# Editing a minibinder against a ubiquitin-like protease family protein

The target is a ubiquitin-like protease family profile domain-containing protein from leotiomyceta.

Target sequence: MVRNKNRLYVALYPTGGGNNEAPRYHWGLLVGPKVEGTSEVPGTRYHVKNNPIDGWVYEELPVRDVRTTNSLLARVLIGKVENDARLKNTFRGVPVIQNDPNWRCRTWVTNAVAAIARDGKSVGTAELDWDKIEATARQYVSSKSAAGRYQNAVDFLGPKPTWDMLENREIVS

Starting binder sequence: DAERDFERTVVGLDLPNHNKLILMHVFETEKELLVKLIRRNIGNREKLKEIVSKWIPGMTDEQLDIAVDAFKKGVEELERQ

Co-folded model of the target and the binder:
């Protein structure tokens, strides 16, 4: 019997800062179903966020639709989830560091992917090489931006660009 | 729902698209903080513009007015739900 394993994505969102050579994004992880049907596709965002009052805060955010949150720029599929509870516990164990000017949301995601790799049991088929993940994600968003994918307000609507690193192809343009 | 209503508001704004995307991200991610900040600073538009300028650097004074009004609308809708 083949299970419909959940999928693990790296997700990029807009933020201020950076420059044309090194654009800054907000980074997070998404877990959602393999089969993305015709209605809303619920899932969970795992990330750390920063605000001027609380500093860095870890959040497990239920999302109504993993494809279409308004601010999502792109998803990059990196793995098939073998054990959802174990994966969640792994995320909860990744330290959140305050008062370090070099520590950011991307640092948490980098460390979360490393923790998945060290654990070895929460995901099956996966790309867990952070240098490859980061390069792929940045290049994908950059190429979509250069092609005008985010240029008009209607381009924010509907499913967002999704790249599959396991099969090395675009799933959603 | 409030996020879809905010999306409709943001789509029509006279702002660059990268600012629109950041507005949507802030609203989606910081709903509770926005409610607190709008309530705490109701009637103090200049303070709200100062706060927004820290989240979204590089906006003109006119663009900050637009963004603040959008967030006020979004917060009003959140409070109805």
């Amino acid at each position: 019997m083949v299970r419909n394993k959940n999928r693990l994505y790296v997700a990029l969102y807009p933020t201020g800062g950076g420059n044309n050579e090194a654009p800054r994004y907000h980074w997070g992880l998404l877990v959602g179903p393999k089969v993305e049907g015709t209605s809303e596709v619920p899932g969970t965002r795992y990330h750390v966020k920063n605000n001027p009052i609380d500093g860095w805060v870890y959040e497990e955010l239920p999302v109504r639709d993993v494809r279409t949150t308004n601010s999502l720029l792109a998803r990059v599929l990196i793995g098939k989830v073998e054990n959802d509870a174990r994966l969640k516990n792994t995320f909860r164990g990744v330290p959140v560091i305050q008062n370090d000017p070099n520590w950011r949301c991307r640092t948490w995601v980098t460390n979360a992917v490393a923790a998945i790799a060290r654990d070895g049991k929460s995901v099956g088929t996966a790309e867990l090489d952070w240098d490859k993940i980061e390069a792929t994600a940045r290049q994908y968003v950059s190429s979509k931006s250069a092609a005008g994918r985010y240029q008009n307000a209607v381009d924010f609507l509907g499913p967002k660009p999704t790249w599959d690193m396991l099969e090395n192809r675009e799933i959603v343009s | 729902d409030a996020e879809r209503d905010f999306e409709r508001t943001v789509v029509g704004l006279d702002l660059p698209n990268h600012n629109k995307l950041i507005l949507m991200h802030v609203f989606e991610t910081e709903k509770e903080l926005l409610v607190k900040l709008i309530r705490r600073n109701i009637g103090n538009r200049e303070k709200l513009k100062e706060i927004v300028s820290k989240w979204i650097p590089g906006m003109t004074d006119e663009q900050l007015d637009i963004a603040v009004d959008a967030f006020k609308k979004g917060v009003e809708e959140l409070e109805r739900q």

Every structure and binding outcome here comes from computation, not from experiment.

## E28W

What happens when the binder's Glu28, in helix 2, becomes tryptophan?

Result: Predicted binding is reduced. Glu28 hydrogen-bonds to the target's Ser71, whereas the variant cannot be placed reliably on the target. A bulky indole may be a poor substitute for a carboxylate at this polar spot. The starting design remains the parent sequence.

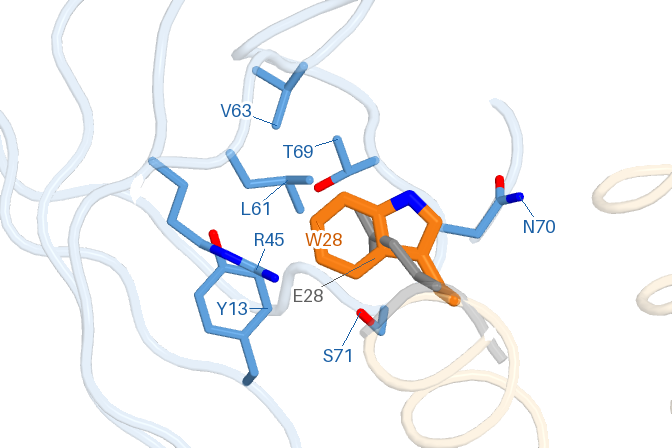
E28W near target Arg45, Asn70 and Ser71, with the old side chain gray, the new one orange and target residues blue. Each close-up shows one of several predicted models, with close polar atoms joined by dashes; the description keeps to bonds found in a majority of the models.

## E7I

How does the binder fare with isoleucine replacing Glu7 in helix 1?

Result: Computed binding goes up. Glu7 hydrogen-bonds to target Asn70 and touches Leu157. Ile7 gives up both interactions but still rests against Asn70, and it reaches the target's Ala153 and Phe156. This largely nonpolar patch probably suits a hydrocarbon better than a charge. E7I joins the parent sequence.

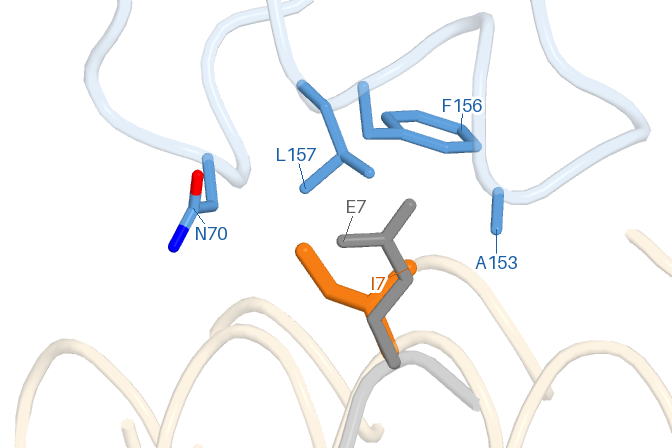
E7I beside target Asn70, Ala153, Phe156 and Leu157, with the old binder laid onto the new pose.

## E28Y + I51M

What follows when the binder takes tyrosine for Glu28 in helix 2 and methionine for Ile51 in helix 3?

Result: This variant is less likely to bind, by the model. Glu28 hydrogen-bonds with the target's Asn70 and Ser71, including their backbone, while Ile51 only grazes target Pro52. The variant has no trustworthy pose to inspect. Losing the glutamate's bonds is a plausible cause, though the edits are not separated. Neither is kept.

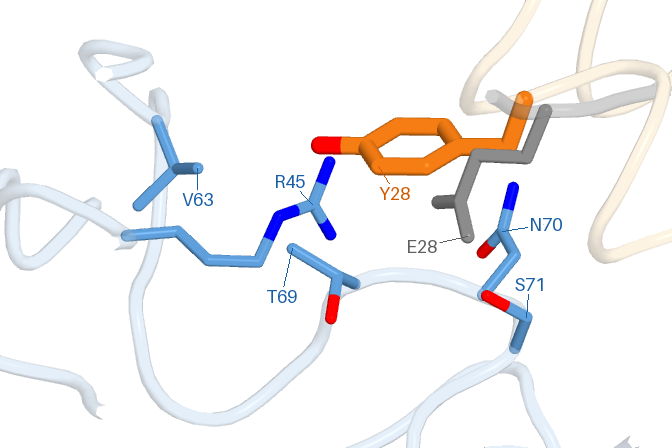
E28Y near target Arg45, Thr69, Asn70 and Ser71.

## I22V + H25Y

In the binder's helix 2, Ile22 shrinks to valine and His25 becomes tyrosine. What is the effect?

Result: Predicted binding is improved. Val22 still touches target Pro14 and Thr15, but not Gly16. His25 hydrogen-bonds to target Ser71; Tyr25 bonds instead to target His26 while staying against Tyr13 and Ser71. The binder's Glu28 also gains a salt bridge to target Arg45. Tyrosine's longer reach may help, but this pair alone cannot assign credit. Both edits carry forward.

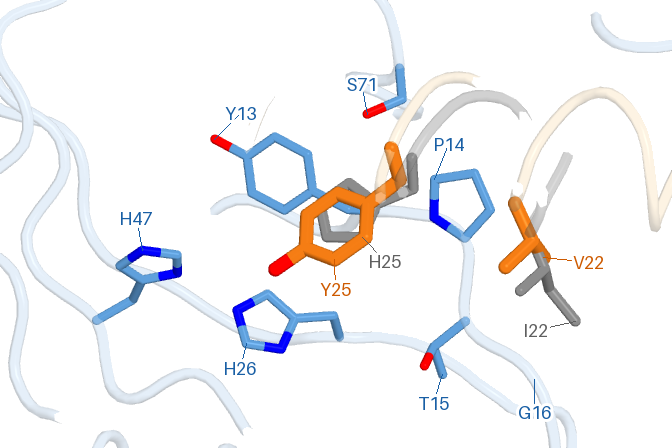
I22V + H25Y among target Tyr13, Pro14, Thr15, His26 and Ser71.

## N17A + Y25N

How does the binder respond to smaller side chains in helix 2, alanine for Asn17 and asparagine for Tyr25?

Result: Computed binding goes down sharply. Asn17 hydrogen-bonds to the backbone of target Tyr150 and Gln151, whereas Ala17 makes no lasting contact. Asn25 finds hydrogen bonds to target Ser71 and the Pro14 backbone but loses Tyr13 and His26, and binder Glu28 loses its salt bridge. The new bonds apparently cannot repay these combined losses. The parent sequence stands.

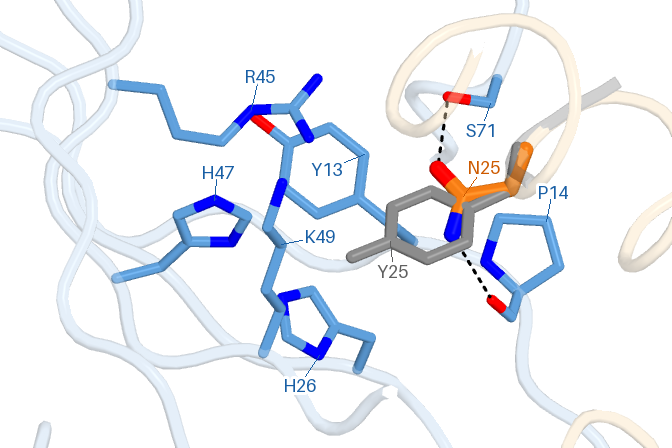
Y25N near target Tyr13, Pro14, His26 and Ser71.

## L21S

What if serine replaces the binder's Leu21 in helix 2?

Result: Predicted binding is reduced. Leu21 spans the target's Pro14 and Phe156, but serine reaches only Pro14. The binder's Asn17 also loses its bond to the backbone of target Tyr150. A short polar side chain probably leaves the phenylalanine ring poorly covered. Leucine stays.

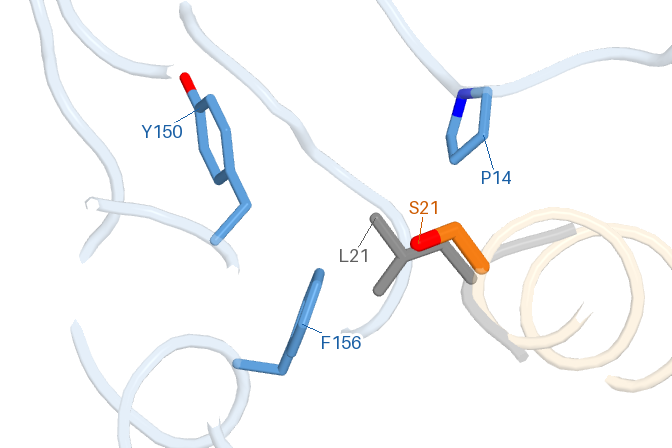
L21S with target Pro14, Tyr150 and Phe156.

## V11F

The binder's Val11, in helix 1, becomes phenylalanine. Which way does the prediction go?

Result: By the model, the variant is more likely to bind. Val11 touches only target Ala153, while Phe11 extends across Gln151, Asn152, Ala153 and Phe156. The broad ring seems to cover surface that valine is too short to reach. V11F enters the parent sequence.

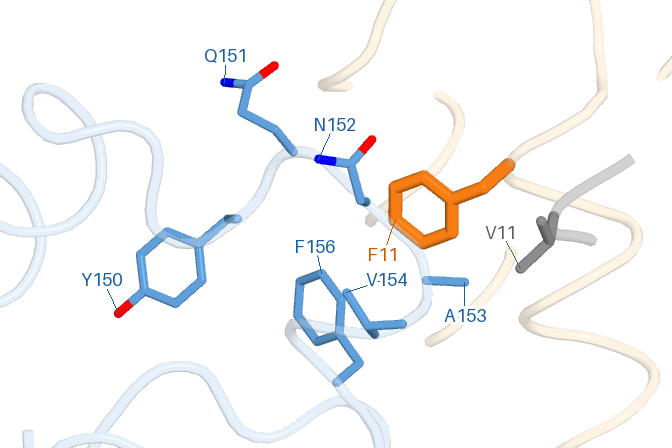
V11F beside target Gln151, Asn152, Ala153 and Phe156.

## Y25I + E28Q

What comes of changing Tyr25 to isoleucine and Glu28 to glutamine, both in the binder's helix 2?

Result: Predicted binding is greatly reduced. In the parent sequence, Tyr25 hydrogen-bonds to target His26, and Glu28 engages target Arg45 and Ser71. The variant's placement is too uncertain to give contacts. Isoleucine lacks the ring and hydroxyl, and glutamine lacks the charge, so either or both could be responsible. Both are discarded.

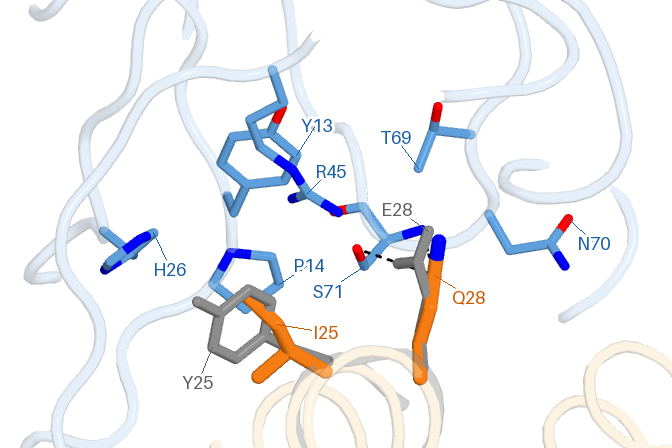
Y25I + E28Q near target Tyr13, His26, Arg45 and Ser71.

## I7V + R8L

In the binder's helix 1, Ile7 becomes valine and Arg8 becomes leucine. How does this variant compare?

Result: Computed binding goes up. Val7 keeps the contacts with target Asn70, Ala153 and Leu157 but loses Phe156. Leu8, like the arginine, only brushes Ala153 and Leu157. Elsewhere, binder Met24 gains contact with target Asn70, and binder Glu28 bonds to that residue's backbone and settles against Ser71. Contacts at the edited positions do not explain the gain, which may reflect a better seating of helix 2. Both edits are kept.

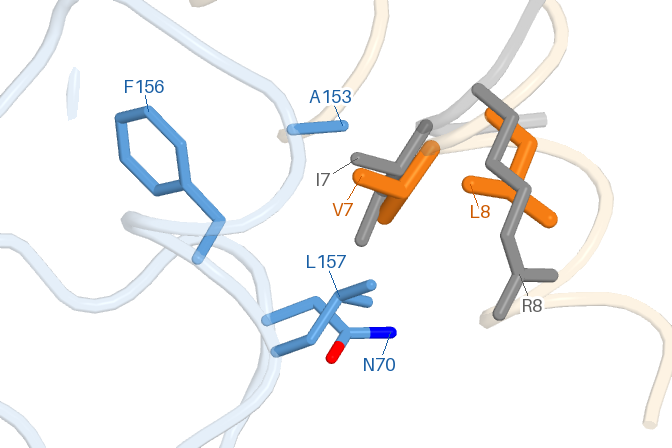
I7V + R8L with target Asn70, Ala153, Phe156 and Leu157.

## F11I

What does isoleucine do in place of the binder's Phe11 in helix 1?

Result: The model rates this variant less likely to bind. Ile11 retains target Ala153 and Phe156 but misses Gln151 and Asn152, and the binder's Val7 and Met24 also lose contacts. Together with the valine result, this suggests that position 11 needs reach as well as nonpolar character. Phe11 remains.

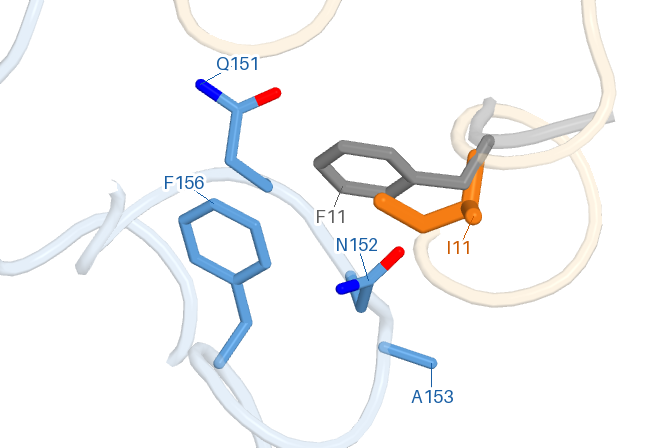
F11I beside target Gln151, Asn152, Ala153 and Phe156.

## Y25I + I51T

Suppose the binder's Tyr25 in helix 2 becomes isoleucine while Ile51 in helix 3 becomes threonine. What happens?

Result: Predicted binding is reduced. Ile25 still touches target Tyr13, Pro14 and Ser71, but the contact and hydrogen bond with His26 vanish. Position 51 skims target Pro52 either way. The tyrosine loss is the likelier cause, although it is not tested alone. The parent sequence is retained.

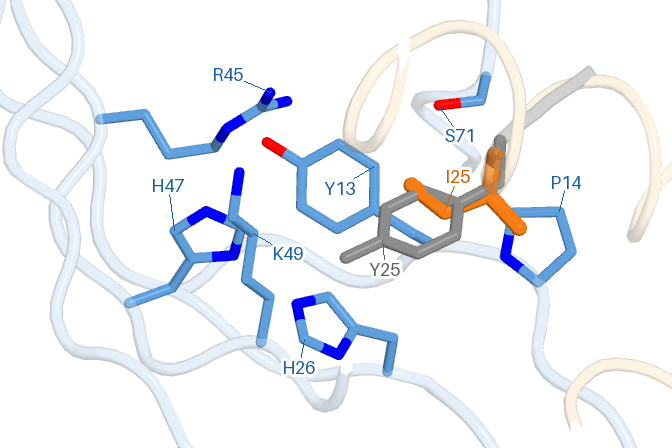
Y25I among target Tyr13, Pro14, His26 and Ser71.

## V22I

What is the effect of returning the binder's Val22, in helix 2, to isoleucine?

Result: Predicted binding is essentially unchanged. Ile22 keeps target Thr15 and Gly16 but leaves Pro14, and binder His18 loses its bond to the Thr15 backbone. Either branched side chain seems adequate, which points to H25Y as the source of the earlier paired gain. Val22 stays.

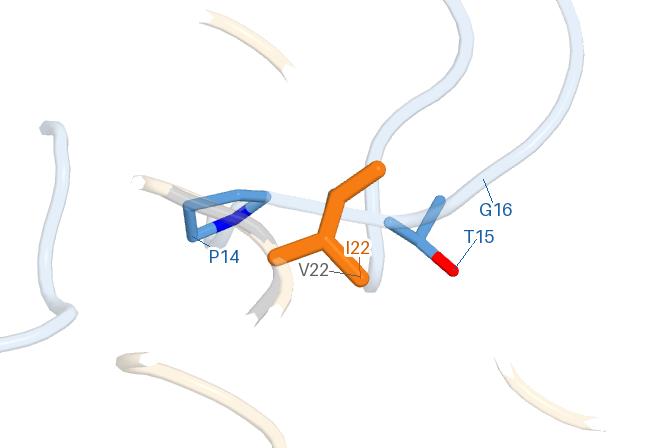
V22I next to target Pro14, Thr15 and Gly16.

## I51L

How does leucine compare with the binder's Ile51 in helix 3?

Result: Computed binding stays about level. Isoleucine only grazes target Pro52, and leucine lightly brushes Pro52 and Ile53. Binder Glu30 loses its hold on target Asn51 at no evident cost. This peripheral position appears to tolerate a similar side chain. The edit is not adopted.

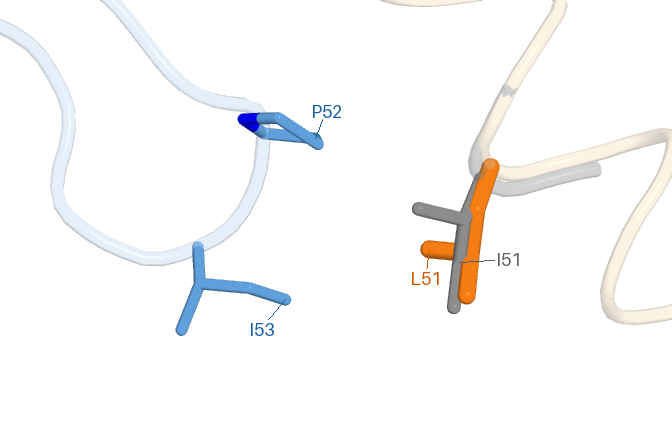
I51L near target Pro52 and Ile53.

## L8W

What happens when tryptophan replaces the binder's Leu8 in helix 1?

Result: The variant is about as likely to bind as the parent sequence, by the model. Where leucine hardly meets the target, Trp8 lies against its Ala153, Val154 and Leu157. Meanwhile, binder Glu30 and Trp55 lose interactions with target Asn51. These changes may cancel, or the added contact may be worth little. Leu8 is kept.

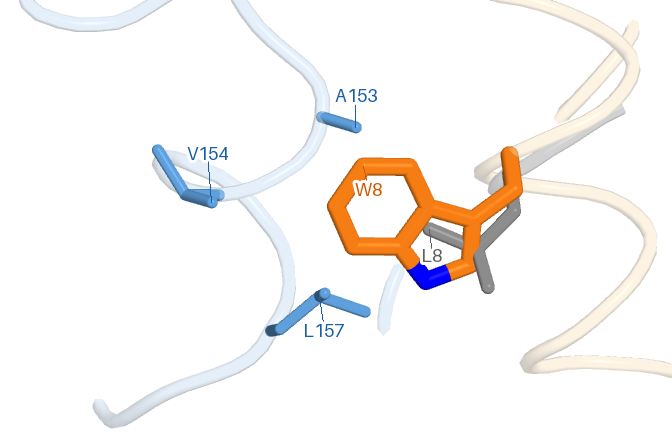
L8W beside target Ala153, Val154 and Leu157.

## W55H

The binder's Trp55, in helix 3, becomes histidine. How does the variant fare?

Result: Computed binding goes down. Trp55 covers target Asn51 and Pro52, while His55 reaches only Asn51. The binder's Thr29 and Glu30 also lose contacts with target Lys49 and Asn51, respectively. The larger indole probably offers proline a nonpolar face that histidine cannot match. Trp55 stays.

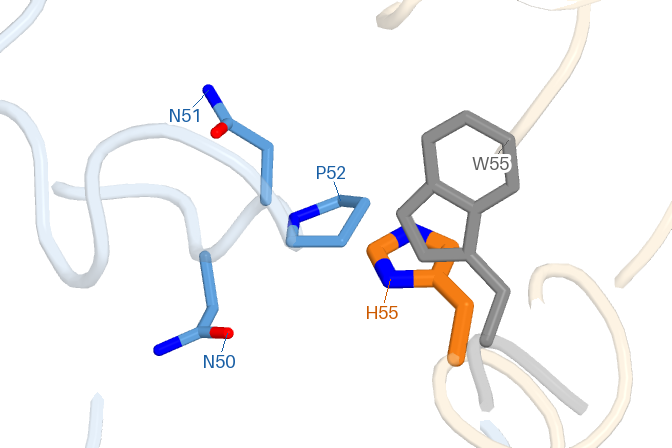
W55H with target Asn50, Asn51 and Pro52.

## E7V + R8L + V11F + I22V + H25Y

The best design carries these edits. Its predicted binding is greatly improved over the start, and its interface is modelled with confidence.

Final binder sequence: DAERDFVLTVFGLDLPNHNKLVLMYVFETEKELLVKLIRRNIGNREKLKEIVSKWIPGMTDEQLDIAVDAFKKGVEELERQ

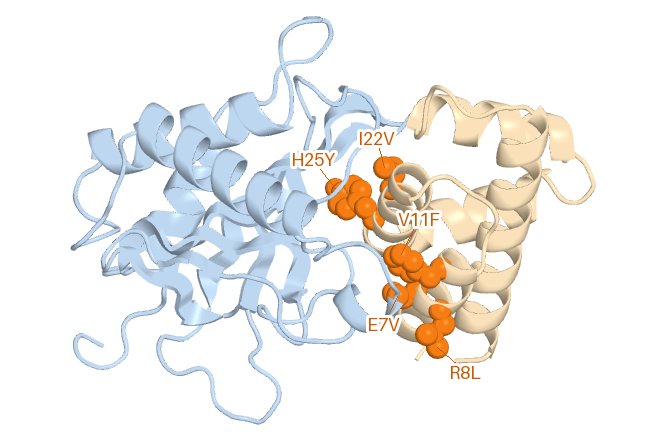
The final complex, with the target pale blue, the binder pale orange and side chains that differ from the start as orange spheres.

## What this target wants from a binder

Around the target's Ala153, Phe156 and Leu157, the predictions favor nonpolar cover: a branched hydrocarbon rather than glutamate at binder position 7, phenylalanine rather than valine or isoleucine at 11, and leucine rather than serine at 21.

Along helix 2, they favor specific polar partners. Binder Tyr25 combines ring contacts with a hydrogen bond to target His26, and binder Glu28 bonds to target Asn70 and Ser71. Every variant replacing either has lower predicted binding, though most carry another edit. Binder Asn17, which bonds to the target's backbone, may also matter, but it is never changed alone.

In helix 3, the predictions favor keeping Trp55 against target Asn51 and Pro52. Binder positions 8, 22 and 51 tolerate the nonpolar swaps tried singly, without a gain. The edits to avoid, by the model, are those that shrink binder residues 11, 21, 25 or 55, or remove the carboxylate at 28.